Comparing nanobody mutants against a Leptospira ParA family protein

The target is a ParA family protein from Leptospira: MKIITVASLKGGVGKTTLSIFLSLALQSAKKKILAIDLDHNNNLTDFFLRDEEVDTIQEKSIGRVLKGALPIQESIFKSPLNVDIIPSVPELSQIAFELLFDTAAPLRFDSMLRNLKYDFVLIDTPPAISFELSCGLHVADTVLCPVGYSRWNIQGYSILESKVKRAGENKLFIGVPSSVTDKRVETLREGGLSLTKALIHKSEAIATASDSGKPLKEGSTSAEEFRILAKEIAKI

The starting nanobody, numbered sequentially along its chain, is: QLQLVESGGGLVQAGGSMRLSCAASGTVINYAIGWHRQAPGKQRELVAKINEKWILYDDSVKGRFTISRDNTKNTVYLQMNSLKVEDTAVYYCAAADFDIFAGFYWGQGTQVTVSS

All structures and binding effects here are computed predictions, and none is an experimental finding.

The first mutant, W54N, replaces a CDR2 tryptophan that rests against target S93, Q94 and F97. Is it true that it binds more poorly than the starting design?

Prediction: Yes, far more poorly. The mutant cannot be placed reliably on the target. A small, polar asparagine probably cannot cover this helical patch as the broad indole ring does.

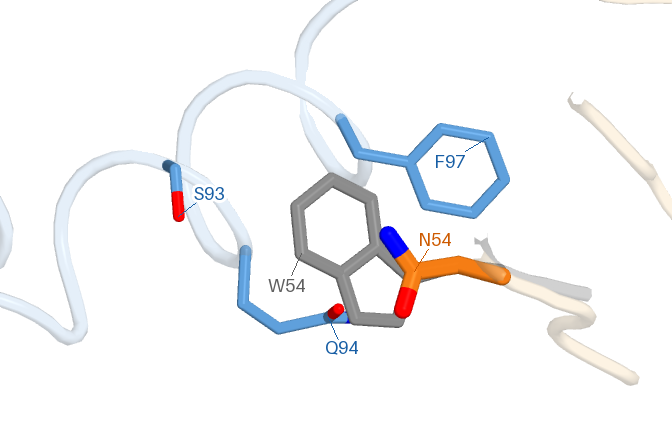
W54N beside target S93, Q94 and F97, with the old side chain in gray, the new one in orange and target residues in blue. Throughout, dashed lines are the polar contacts of just the one model drawn; the text goes by what most predictions agree on, which may be fewer bonds.

A96Y puts a tyrosine in CDR3, where the alanine touches target L100 and F101. Does it do anything to binding?

Prediction: Yes, it weakens it, so the starting design remains the running best. No dependable pose emerges, but a ring may be too large for a space that suits a methyl group.

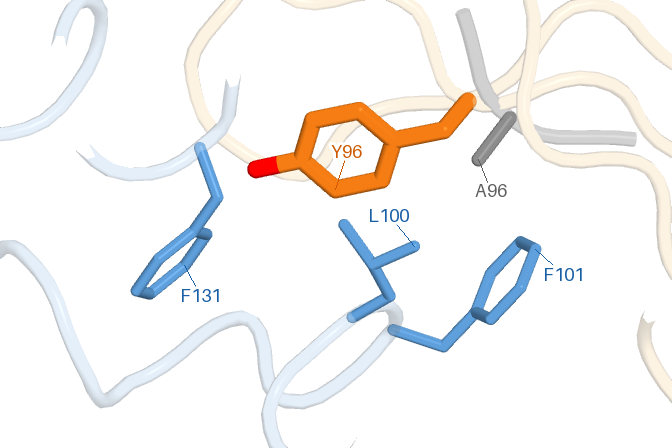
A96Y with target L100, F101 and F131.

A32V+I100K changes two loops. In CDR1, A32 touches target L100, while in CDR3, I100 lies against target P106 and S134 and makes a backbone hydrogen bond to that serine. Is this mutant an improvement?

Prediction: No, it is a large step backward. Its position on the target is uncertain. Crowding from the branched valine or a charge on a largely nonpolar contact could each be responsible.

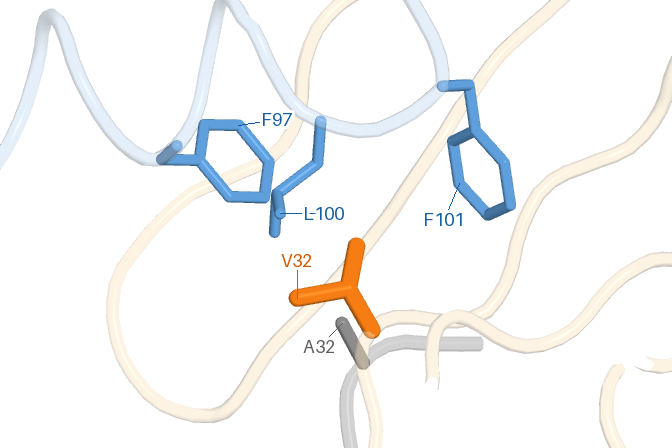
A32V with target F97, L100 and F101.

F104I replaces a CDR3 phenylalanine that contacts target F101 and T103. Might this mutant bind more poorly?

Prediction: No, it should bind better, and it becomes the running best. Isoleucine keeps the contact with target F101 and gives up T103. The smaller hydrophobic side chain may sit more comfortably against the target's ring, though the contacts alone do not explain the gain.

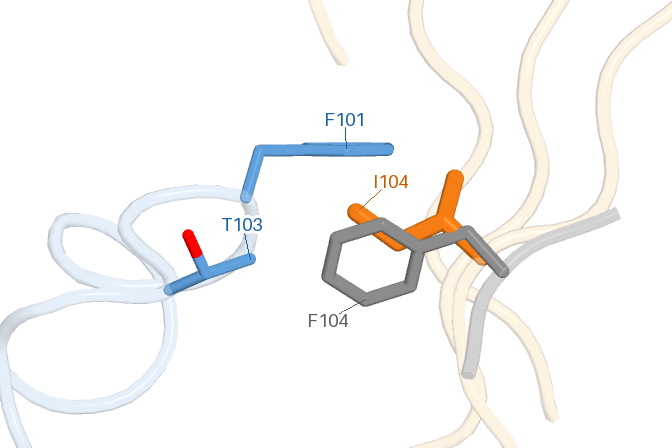
F104I with target F101 and T103.

With F104I carried forward, A32L+F98I alters two neighbors of target L100. Binder F98, in CDR3, also touches target S130, and its backbone hydrogen-bonds to F131 and S134. Is the pair expected to raise or reduce affinity?

Prediction: It should reduce affinity sharply. There is no trustworthy pose to inspect. Extra bulk at binder position 32 is a plausible cause, but this mutant cannot separate the two mutations.

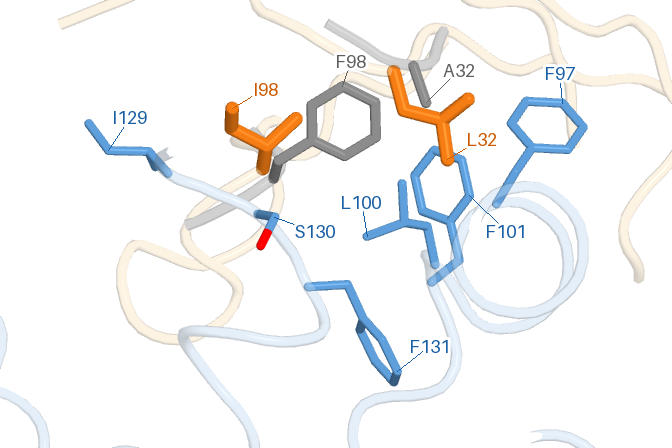
A32L+F98I with target F97, L100, F101, I129, S130 and F131.

A32I+W54L enlarges the alanine beside target L100 and shrinks the tryptophan over target S93, Q94 and F97. How would this change the interaction?

Prediction: It would weaken it. Binder I32 reaches target A96, F97 and F101 as well as L100, while L54 keeps Q94 and F97 but loses S93. Elsewhere, binder L56 and F98 gain contacts, and K49 and D99 stop packing against target E98 and K163, respectively. The new contacts may reflect crowding more than a good fit, and leucine covers less of the helix, so either mutation could contribute.

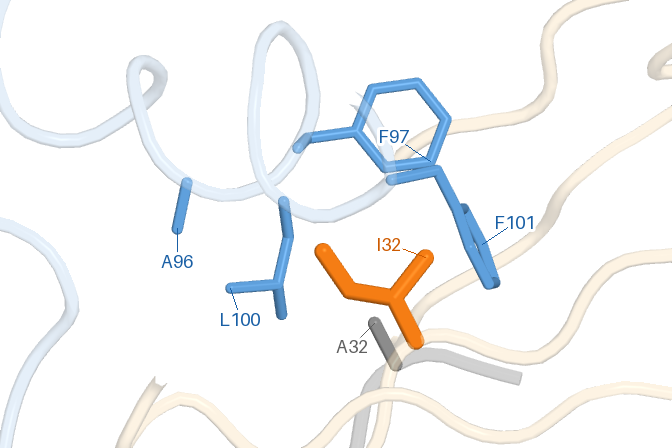
A32I with target A96, F97, L100 and F101.

N51Q lengthens a CDR2 asparagine that sits against target F97. Would a colleague be justified in expecting poorer binding?

Prediction: Yes, much poorer. Glutamine still touches target F97, but binder F98 loses target L100 and binder I100 loses target F131. Since the amide chemistry is unchanged, the extra length may nudge the nanobody enough to loosen CDR3.

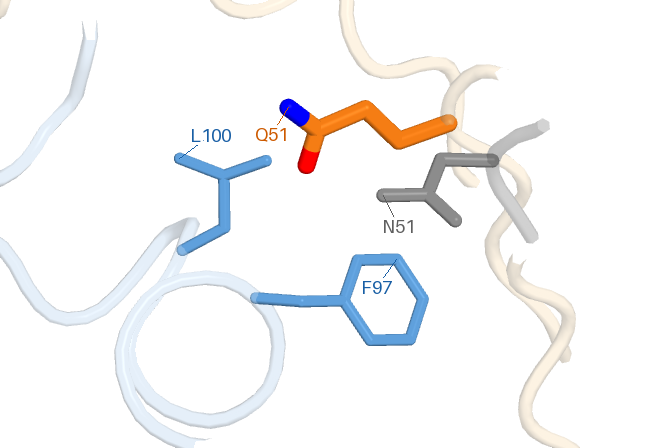
N51Q with target F97 and L100.

D97T replaces a CDR3 aspartate that only grazes target L100 and I129. Does it affect binding at all?

Prediction: Yes, it strengthens it, and D97T joins F104I in the running best. Threonine itself just brushes target L100. However, binder F98 now packs against target F97 and F131, while binder D99 loses its packing against K163 but keeps the salt bridge. Removing a charge near nonpolar target residues may help the loop settle.

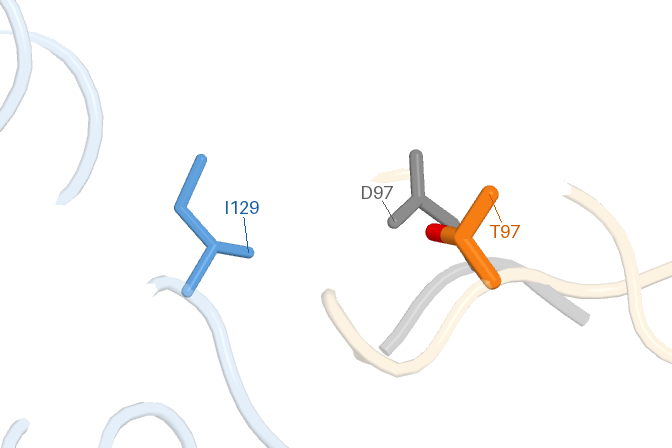
D97T with target I129.

I55W+D99E changes a CDR2 isoleucine that scarcely reaches target F97 and the CDR3 aspartate paired with target K163. Does it improve on the running best?

Prediction: No, it falls far behind. Binder W55 still makes little contact. Binder E99 packs against target K163 and forms salt bridges with both K163 and R166, but binder F101 loses target L137. The longer acid may displace the loop, or the tryptophan may disturb CDR2. Either way, an extra salt bridge is no guarantee of a better design.

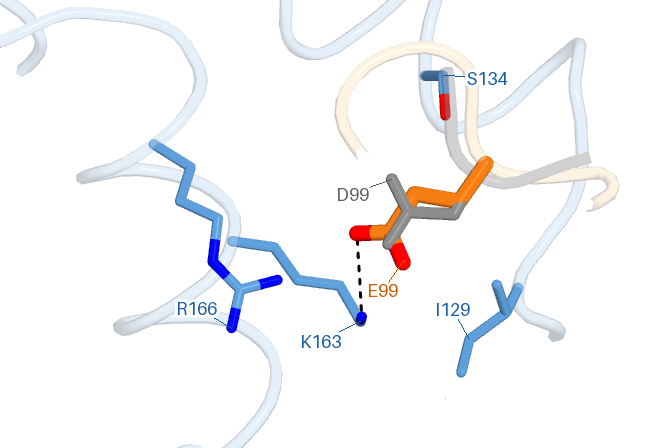
D99E with target I129, S134, K163 and R166.

V28I+F98G alters a CDR1 valine with no persistent target contact and removes the CDR3 ring that touches target A96, F97, L100, S130 and F131. Might poorer binding be expected?

Prediction: No, it should bind better, and both mutations enter the running best. The glycine backbone hydrogen-bonds to target S134 and to the backbone of F131, and binder D99 packs against K163 again. Glycine may let the main chain approach more closely, although a contribution from V28I cannot be excluded.

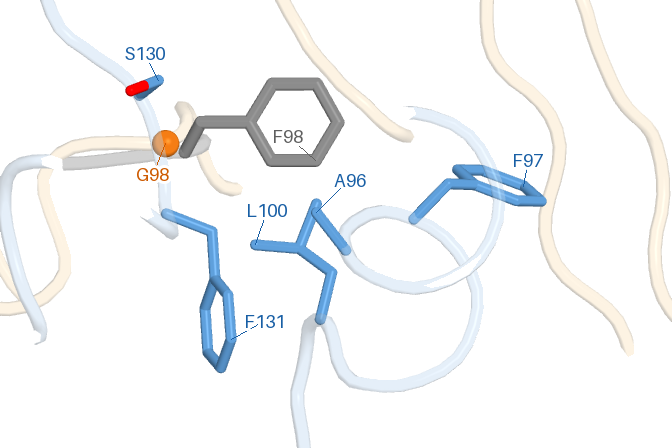
F98G with target A96, F97, L100, S130 and F131.

L56F+I100L changes a CDR2 leucine lying against target E98 and the CDR3 isoleucine touching target P106, F131 and S134. Should affinity rise or fall?

Prediction: It should fall. Both new residues keep the same partners, and the backbone hydrogen bond to target S134 survives, so the contacts do not explain the loss. Side-chain shape may matter at either site.

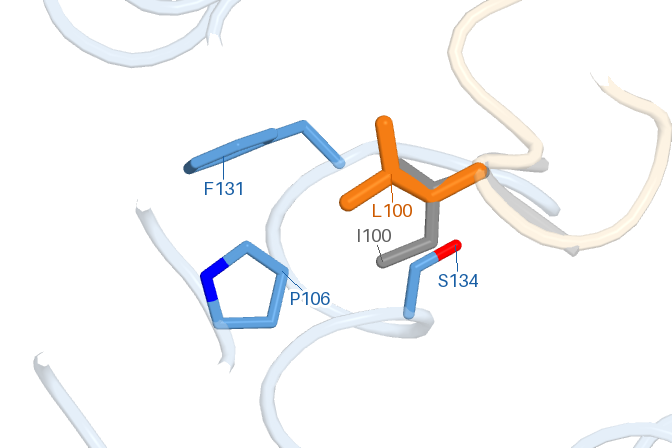
I100L with target P106, F131 and S134.

A32L, now on its own, enlarges the CDR1 alanine next to target L100. How would the interaction respond?

Prediction: It would weaken greatly. Leucine touches target F97, L100 and F101, binder L56 gains F97, and binder D99 gains a salt bridge to R166. But binder K49 loses its hydrogen bond to the target L100 backbone, and binder F101 loses both its L137 contact and its backbone hydrogen bond to R166. The leucine probably acts as a wedge, which fits the poorer showing of every mutant with a larger residue here.

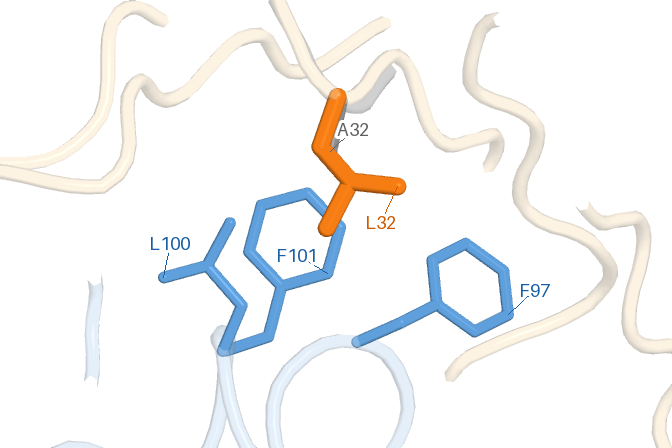
A32L with target F97, L100 and F101.

W54Q puts glutamine in place of the CDR2 tryptophan spanning target S93, Q94 and F97. Is it fair to suspect weaker binding than the running best?

Prediction: Yes, far weaker. Glutamine retains only target F97, and binder K49 loses its hydrogen bond to the target L100 backbone. Together with the asparagine and leucine mutants, this suggests that the site favors a broad hydrophobic surface.

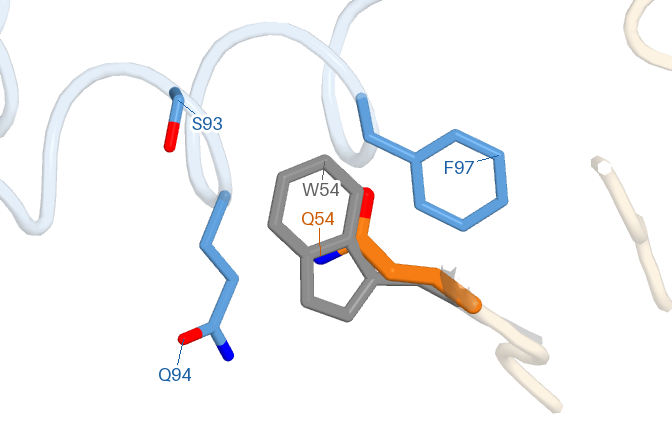
W54Q with target S93, Q94 and F97.

F101Y adds a hydroxyl to the binder's CDR3 phenylalanine, which contacts target S134, L137, H138, R166 and A167. Does it make any difference to binding?

Prediction: Not really, and the running best keeps phenylalanine. Tyrosine gains a hydrogen bond to target H138 and holds on to R166 and A167, but loses S134 and L137. The polar gain may roughly offset the lost packing.

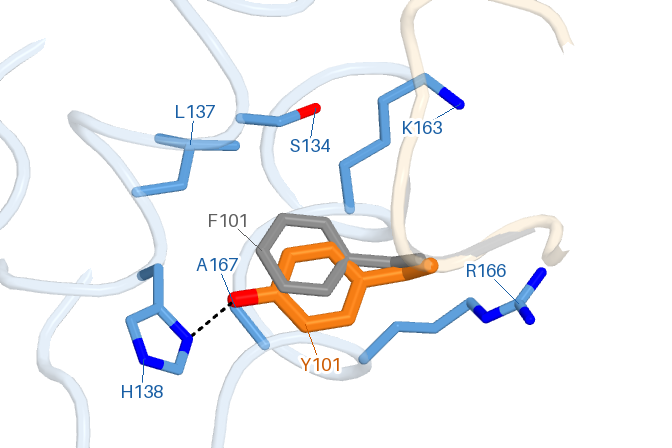
Binder F101Y with target S134, L137, H138, K163, R166 and A167.

The best design overall carries V28I+D97T+F98G+F104I. It is predicted to bind far better than the start, with moderate confidence in the modelled interface.

Its sequence is: QLQLVESGGGLVQAGGSMRLSCAASGTIINYAIGWHRQAPGKQRELVAKINEKWILYDDSVKGRFTISRDNTKNTVYLQMNSLKVEDTAVYYCAAATGDIFAGIYWGQGTQVTVSS

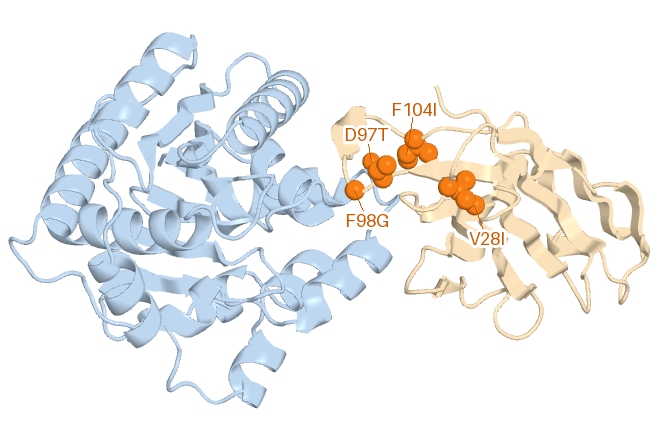
The final complex, with the target in pale blue, the binder in pale orange and the side chains that differ from the start as orange spheres.

The predictions favor a binder that fits closely around target F97, E98, L100 and F101. On the nanobody, that means small alanines at 32 and 96, a short asparagine at 51, a broad tryptophan at 54, and isoleucine over phenylalanine at 104. Binder L56 rests on target E98. Binder K49 hydrogen-bonds to the target backbone, and H36 and A94 meet target F101, though these three positions are never varied.

Along the rest of CDR3, the predictions favor a neutral threonine at 97 and, in the company of I28, a glycine at 98 that bonds through its backbone. They keep binder D99 paired with target K163, a hydrophobic I100 against target P106, and phenylalanine or tyrosine at 101 beside target H138. They argue against bulk in the tight spots, smaller polar replacements for W54, and added contacts that come at the expense of existing hydrogen bonds and packing.